Researcher: The starting design is a nanobody against a bacterial HigA family addiction module antidote protein.

Target sequence: MTNITKNEFKPNYAVPPGETLEETLEAIGMSQQELAERIGQPLKTINELIQGKTAITADTALQLEKVIGVSAEFWLRLEQQYRETLARLYEQEHLVQILPK

Starting nanobody: QVQLVESGGGLVQPGGSLRLSCAASGSISIYIGSGWYRQAPGKQRELVAHIFSSGRTKYADSVKGRFTISRDNAKNTVYLQMNSLKPEDTAVYYCNERSIGGGLGFGPPLEIYDSWGQGTQVTVSS

The predicted pose of the binder on its target:
């Protein structure tokens, strides 16, 4: 039985999934270079994922599951949440700019 | 199953200090990090501070230099020392813990879980 919360958490900031990836690698003692080698991607690509410059694709999510063990579904859900948050923040900034007073 | 118990909130005057505590108990998991978030009325919940399993820390710009996050690994307790408090710091503060586990069972695929406390009120007012 996991912690159960029914509250939707909608933060007012965007957290790139790469921050979670970096945190996970630190916790399990795997370097970014080791990850790159094991999933067959250049180190630069891993760096870009962590910096939020590159989206986590389905292929990358499956590679992360294979190598780290954390589900592809989790990584894709983080990516979706990140993109949704960015869109909401952009919409809020756009509305503020066009609203008078 | 991780259970988080927050304490240390209260009413304090501007310029004052409070220390929040978040004690974690429960299931066998791989700990990956903890954080403090806050939510003021009418606003969305925002990150205040995060501490990684490595000990590395991260802060919101609005609290840098005033707040310090730390962890006592032996007690599984995360602290937020809040100094030089301002009325803008008024909010419900929530602690969060992130861990890796296999849900109810064993074997892959694993999940990363976010566990949340129920929150503690911090009010900064004269």
């Amino acid at each position: 039985m996991t912690n159960i919360t029914k509250n939707e958490f909608k933060p007012n900031y965007a957290v790139p999934p790469g921050e979670t990836l970096e945190e996970t690698l630190e916790a399990i003692g795997m370097s970014q270079q080791e990850l790159a080698e094991r999933i067959g991607q250049p180190l630069k690509t891993i760096n870009e994922l962590i910096q939020g410059k590159t989206a986590i694709t389905a292929d990358t999510a499956l590679q992360l599951e294979k190598v780290i063990g954390v589900s592809a579904e989790f990584w894709l859900r983080l990516e979706q949440q990140y993109r949704e948050t960015l869109a909401r923040l952009y919409e809020q900034e756009h509305l503020v700019q066009i609203l008078p007073k | 199953q991780v259970q988080l118990v927050e304490s240390g909130g209260g009413l304090v005057q501007p310029g004052g200090s409070l220390r929040l505590s978040c004690a974690a108990s429960g299931s066998i998991s791989i700990y990956i990090g903890s954080g403090w978030y806050r939510q003021a009325p009418g606003k969305q919940r925002e990150l205040v501070a995060h501490i990684f399993s490595s000990g590395r820390t991260k802060y919101a710009d609005s609290v840098k230099g005033r707040f310090t996050i730390s962890r006592d690994n032996a007690k599984n307790t995360v602290y937020l020392q809040m100094n030089s408090l301002k009325p803008e710091d008024t909010a419900v503060y929530y602690c969060n813990e992130r861990s890796i586990g296999g849900g109810l069972g064993f074997g892959p695929p694993l999940e990363i879980y976010d566990s949340w406390g129920q929150g503690t009120q911090v009010t900064v007012s004269s």

How does it sit?

Modeller: Every structure here is predicted, and each verdict on binding is computed from those structures rather than measured. Numbering is sequential along each chain, with no antibody scheme.

The binder's CDR1 and CDR2 face an acidic target helix. Binder Ile32 rests on target Glu23 and Ala27, while binder His50, Ser54, Arg56 and Lys58 make polar contacts along target Glu19, Glu22, Glu23 and Glu26. From CDR3, Arg98 reaches target Thr20 and Glu23, and Pro109 through Ile112 lie around target Gly69, Val70, Ser71 and Phe74. The framework touches target Phe9, Lys10 and Tyr13.

Researcher: What's the predicted effect of p.Ser54Asn + p.Arg56Phe on binding?

Modeller: Strongly negative. In CDR2, Ser54 hydrogen-bonds to target Glu26, and Arg56 forms salt bridges with target Glu22 and Glu26. The variant has no reliable placement, so its contacts are unknown. Trading a positive charge for a hydrophobic ring beside two carboxylates is plausibly costly, though this pair doesn't isolate it.

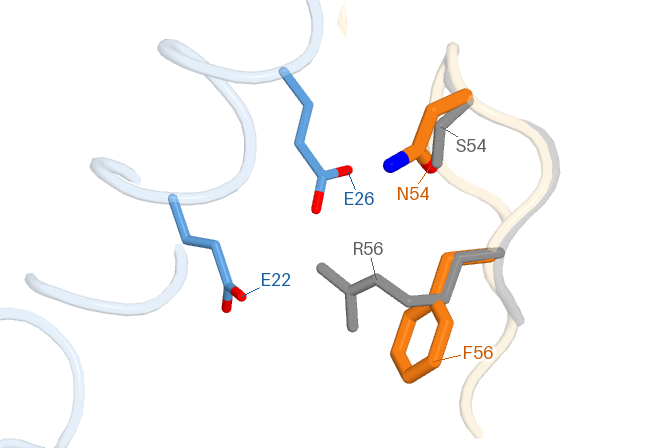
Binder p.Ser54Asn + p.Arg56Phe laid onto the earlier pose near target Glu22 and Glu26, with old side chains gray, new ones orange and target residues blue. Throughout, dashed lines are the polar contacts of just the one model drawn; the discussion ignores those that don't recur across predictions.

Researcher: How does p.Leu110Gln fare against the current lead, still the starting design?

Modeller: About equally, by prediction. This CDR3 position keeps its backbone hydrogen bonds to target Gly69 and Ser71 but loses leucine's packing on Gly69 and Val70, while binder Leu104 picks up Gly69. The backbone may matter more than the side chain here.

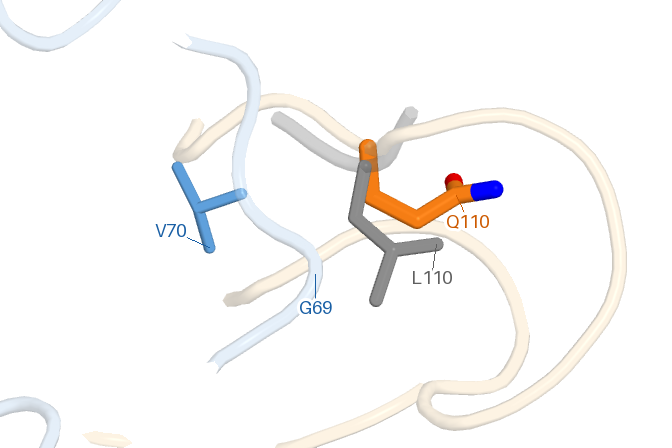
Binder p.Leu110Gln beside target Gly69 and Val70.

Researcher: Is p.Phe52Tyr expected to strengthen binding?

Modeller: No, predicted binding stays about the same. In CDR2, Phe52 only grazes target Glu23 and Glu26. Tyrosine settles against Glu23 and the pose shifts, but its added hydroxyl brings no evident benefit.

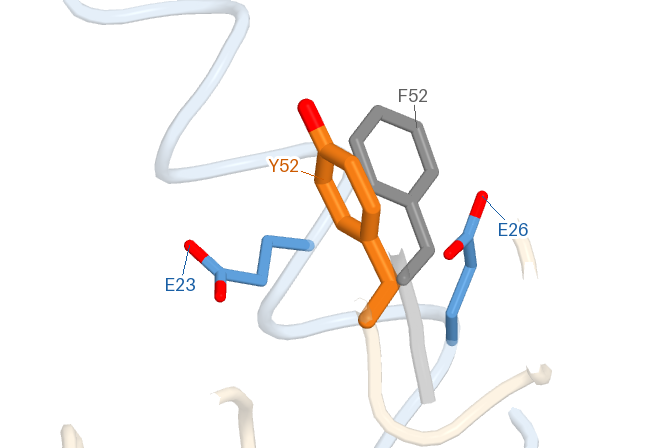
Binder p.Phe52Tyr beside target Glu23 and Glu26.

Researcher: What's the modelled effect of p.Ile32Thr?

Modeller: Negative. Ile32 in CDR1 lies against target Glu23 and Ala27, and with threonine the binder cannot be placed with confidence. A smaller, more polar side chain probably covers that helix surface less well.

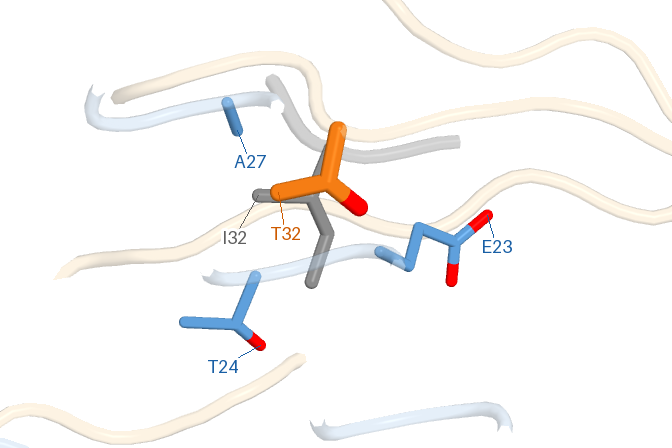
Binder p.Ile32Thr near target Glu23, Thr24 and Ala27.

Researcher: How does p.Ile32His + p.Gly33Tyr compare with the current lead?

Modeller: It's predicted to fare far worse, again without a trustworthy pose. Ile32's hydrophobic side chain is gone, and its neighbour Gly33, which just brushes target Glu23, acquires a large ring. Lost packing, crowding or both could be responsible.

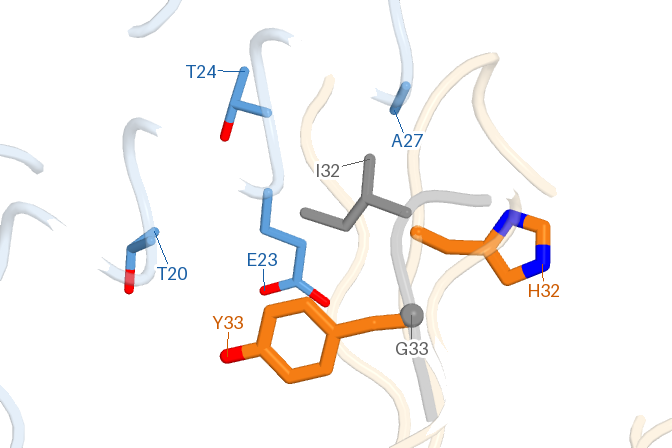
Binder p.Ile32His + p.Gly33Tyr laid onto the earlier pose near target Thr20, Glu23, Thr24 and Ala27.

Researcher: Does p.Phe52Thr strengthen binding in the predictions?

Modeller: Yes, and it becomes the current lead. Where phenylalanine scarcely met the helix, threonine packs against target Glu23 and hydrogen-bonds to Glu26. Binder His50 also gains packing on Glu23, although binder Ile32 loses target Ala27 and binder Arg98 loses its Glu23 salt bridge. Since tyrosine didn't help, I infer that the hydroxyl needs a short side chain to reach its partner.

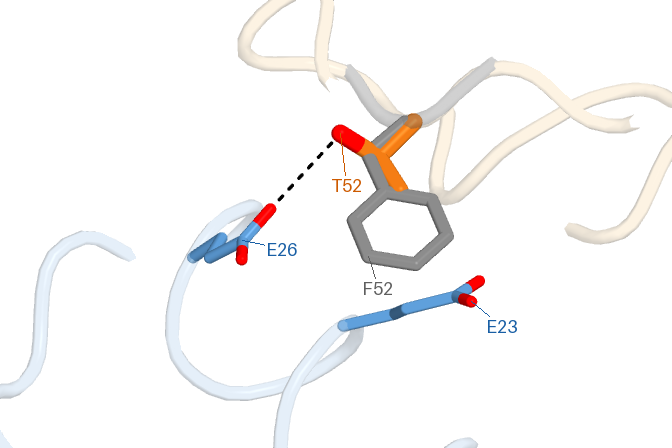
Binder p.Phe52Thr beside target Glu23 and Glu26.

Researcher: What's the predicted effect of p.Tyr31Leu + p.Ile112Leu?

Modeller: Strongly negative. CDR1 position 31 only skims target Ala27, before and after. In CDR3, Ile112 nestles against target Val70, Phe74 and Trp75, whereas leucine keeps only Phe74. A new hydrogen bond from binder Tyr37 to target Tyr13 doesn't compensate. Isoleucine's branching may suit this hydrophobic patch, but position 31 could also contribute.

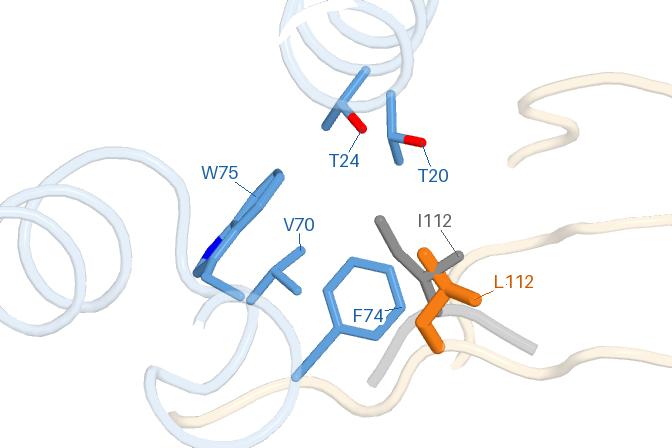
Binder p.Ile112Leu among target Thr20, Thr24, Val70, Phe74 and Trp75.

Researcher: How does p.Ser54Glu fare against the current lead?

Modeller: About equally in the model. Serine's hydrogen bond to target Glu26 gives way to packing against the same residue, suggesting that this bond is dispensable.

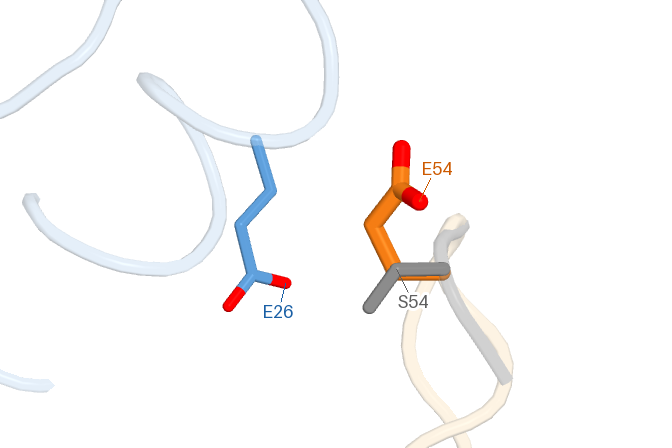
Binder p.Ser54Glu beside target Glu26.

Researcher: Should we expect stronger binding from p.Arg56Ala + p.Tyr113Asn?

Modeller: No, predicted binding gets weaker. Alanine gives up the salt bridges to target Glu22 and Glu26, while CDR3 position 113 has no lasting target contact either way. Binder Ile32 regains target Ala27, but binder Ile100 loses target Val70 and binder Glu111 loses its hydrogen bond to target Ser71. The missing charge is a likely cause, though the substitutions aren't separated.

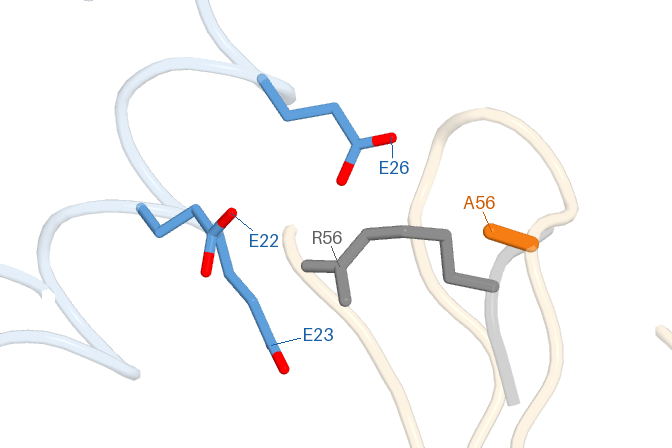
Binder p.Arg56Ala near target Glu22, Glu23 and Glu26.

Researcher: What's the computed effect of p.Arg56Lys + p.Tyr113Glu?

Modeller: Neutral. Lysine keeps the salt bridge to target Glu26 but not Glu22, and position 113 still makes no stable contact. Binder Ile112 gains target Thr24, while binder Thr52 loses its Glu26 hydrogen bond. Set beside the alanine and phenylalanine designs, this suggests that positive charge at 56 matters more than arginine itself.

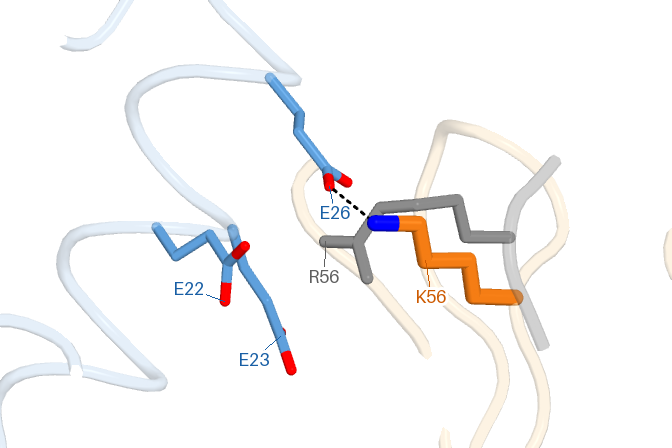
Binder p.Arg56Lys near target Glu22, Glu23 and Glu26.

Researcher: How does p.Asp114Gly compare with the current lead?

Modeller: It's predicted to fare worse. Neither residue at this CDR3 position holds a target contact, yet the pose shifts. Binder Arg98 trades its hydrogen bond to target Thr20 for salt bridges with Glu19 and Glu23. Binder Ile100 gains target Phe74, and binder Pro109 leaves target Glu65 and Ser71. Asp114 may support the loop's shape, and the added salt bridges don't rescue the design.

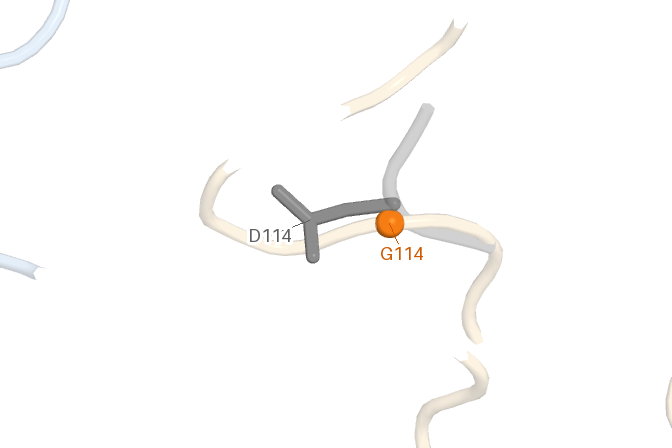
Binder p.Asp114Gly, with the old binder laid onto the new pose and no target residue close enough to draw.

Researcher: Does p.Ser99Thr strengthen modelled binding?

Modeller: No, it stays about the same. Neither side chain at this CDR3 position consistently touches the target, so the extra methyl group seems simply to be tolerated.

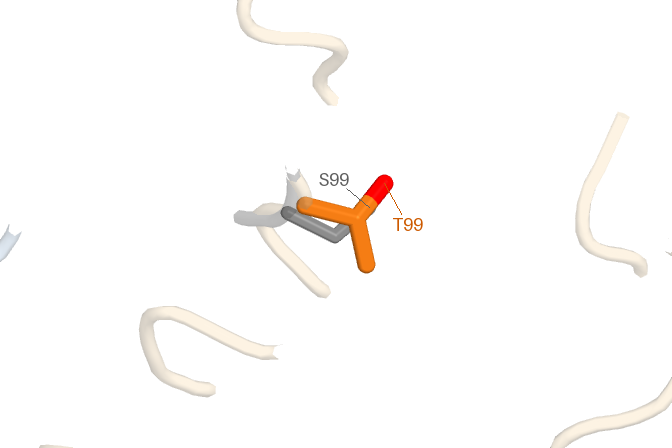
Binder p.Ser99Thr, with no target residue close enough to draw.

Researcher: What's the predicted effect of p.Leu110Phe?

Modeller: Neutral. Phenylalanine preserves the backbone hydrogen bonds to target Gly69 and Ser71 and the packing on Gly69, but loses Val70. As with glutamine, the result fits a position that works mainly through its backbone.

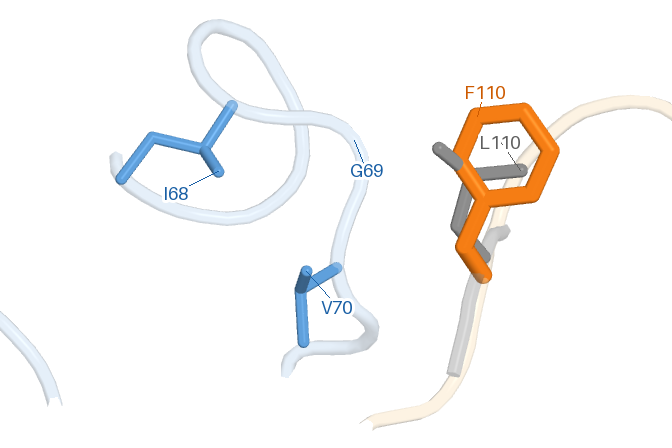
Binder p.Leu110Phe near target Ile68, Gly69 and Val70.

Researcher: How does p.Ile30Leu + p.Ser54Tyr fare against the current lead?

Modeller: Worse, by prediction. In CDR1, Ile30 hardly reaches target Ala27, while leucine packs against Ala27 and Ile28. Tyr54 replaces serine's hydrogen bond to target Glu26 with packing, and binder Tyr37 gains packing and a hydrogen bond with target Tyr13. These contacts don't explain the decline, and neither substitution can be singled out.

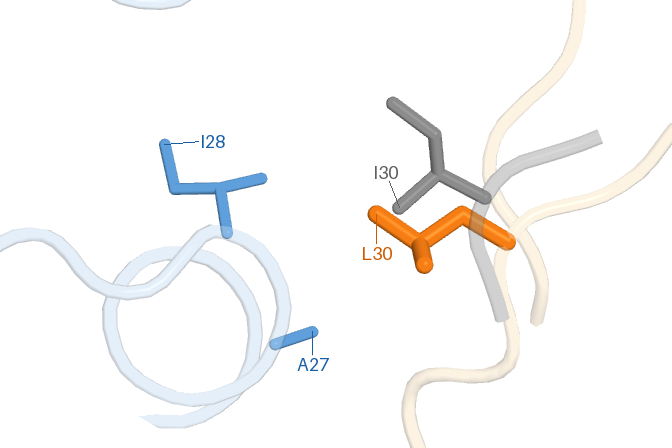
Binder p.Ile30Leu beside target Ala27 and Ile28.

Researcher: Is p.Phe106Gly expected to strengthen binding?

Modeller: Yes, predicted binding improves, and it joins Thr52 in the current lead. Neither phenylalanine nor glycine has a persistent target contact at this CDR3 position, so contacts offer no explanation. Removing the ring or freeing the backbone might help the loop settle.

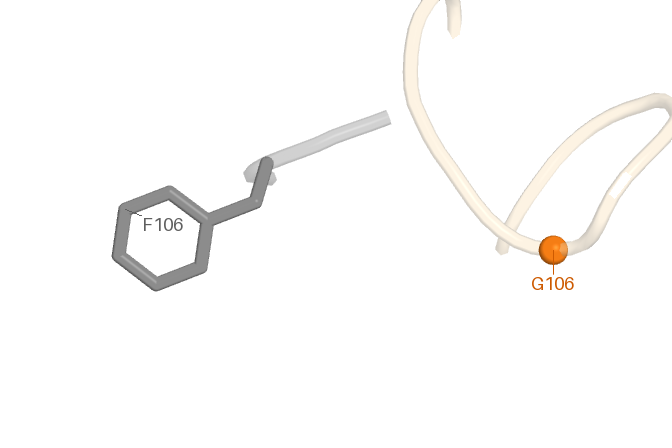
Binder p.Phe106Gly, with the old binder laid onto the new pose and no target residue close enough to draw.

Researcher: What's the modelled effect of p.Ser54Glu on this lead?

Modeller: Neutral again. Glutamate exchanges serine's hydrogen bond for packing on target Glu26, with the two negative charges close together. Any repulsion appears tolerable, perhaps because binder Arg56 is nearby.

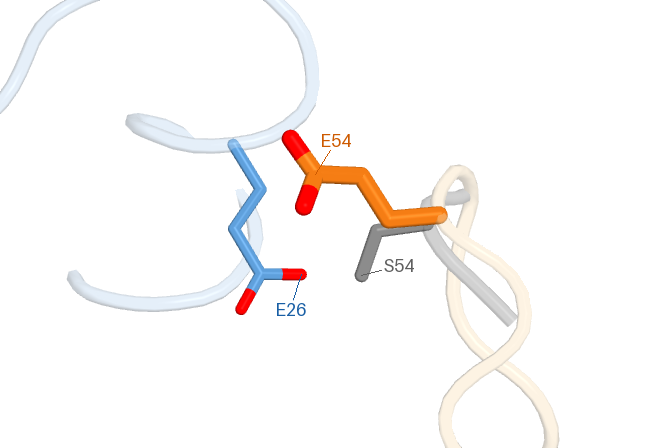
Binder p.Ser54Glu next to target Glu26.

Researcher: How does p.Gly33Ala + p.Gly102Pro compare with the current lead?

Modeller: It's predicted to fare better, and both substitutions are carried forward. Gly33 has no regular target contact in the preceding lead, and alanine lightly touches target Glu23. CDR3 position 102 stays out of contact, while binder Arg98 gains packing on target Thr20. Replacing glycines may steady the loops, but neither substitution earns the credit alone.

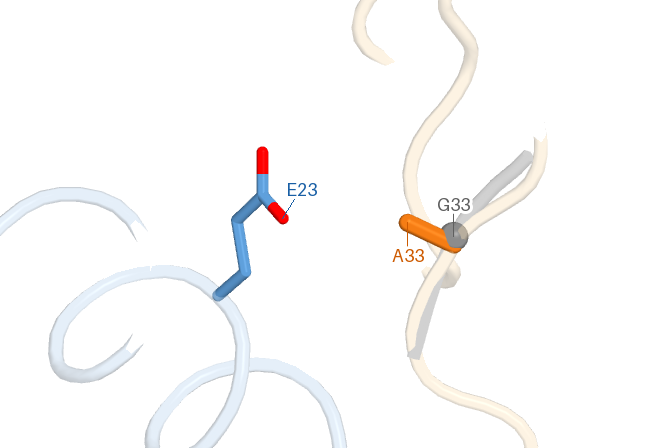
Binder p.Gly33Ala beside target Glu23.

Researcher: Does p.Ser54Asn strengthen predicted binding?

Modeller: No, it stays about the same. Asparagine loses serine's hydrogen bond and only grazes target Glu26. Its tolerance here points toward p.Arg56Phe as the trouble in their earlier pairing, although the surrounding sequence now differs.

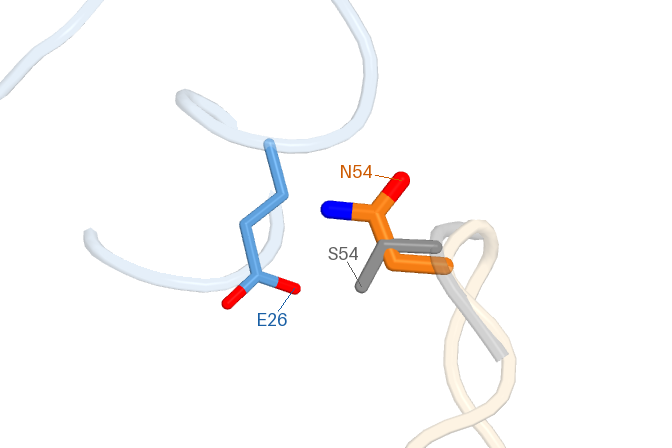
Binder p.Ser54Asn beside target Glu26.

Researcher: Which design comes out best overall?

Modeller: The one carrying p.Gly33Ala + p.Phe52Thr + p.Gly102Pro + p.Phe106Gly. It is predicted to bind far better than the start, with a confidently modelled interface.

Final nanobody: QVQLVESGGGLVQPGGSLRLSCAASGSISIYIASGWYRQAPGKQRELVAHITSSGRTKYADSVKGRFTISRDNAKNTVYLQMNSLKPEDTAVYYCNERSIGPGLGGGPPLEIYDSWGQGTQVTVSS

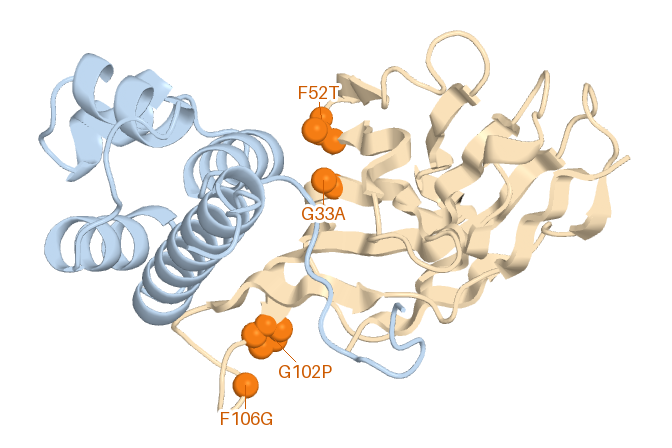
The whole final complex, with the target pale blue, the binder pale orange and side chains that differ from the start as orange spheres.

Researcher: What does this target want from a binder?

Modeller: Along its acidic helix, the predictions favor short hydrogen-bonding side chains backed by positive charge. Binder His50 and Thr52 engage target Glu23 and Glu26, arginine or lysine at 56 pairs with Glu26, Lys58 pairs with target Glu19, and Arg98 meets target Thr20. Of these, only 52 and 56 are tested by substitution.

They also favor keeping isoleucine at binder 32, against target Glu23 and Ala27, and at 112, against target Thr24, Val70, Phe74 and Trp75. Binder 110 supplies backbone hydrogen bonds to target Gly69 and Ser71 and accepts varied side chains, flanked by Pro109 on target Glu65 and Ser71, and Glu111 paired with target Arg77. Binder 54 accepts serine, asparagine or glutamate.

Loop positions with little or no contact matter too: the predictions favor Gly106, Ala33 together with Pro102, and retaining Asp114. They argue against an aromatic ring at 52 and polar replacements at 32. Less certainly, since the evidence comes from paired substitutions, they discourage removing the charge at 56, adding bulk at 33 or putting leucine at 112. Extra contacts alone are no guarantee of better predicted binding.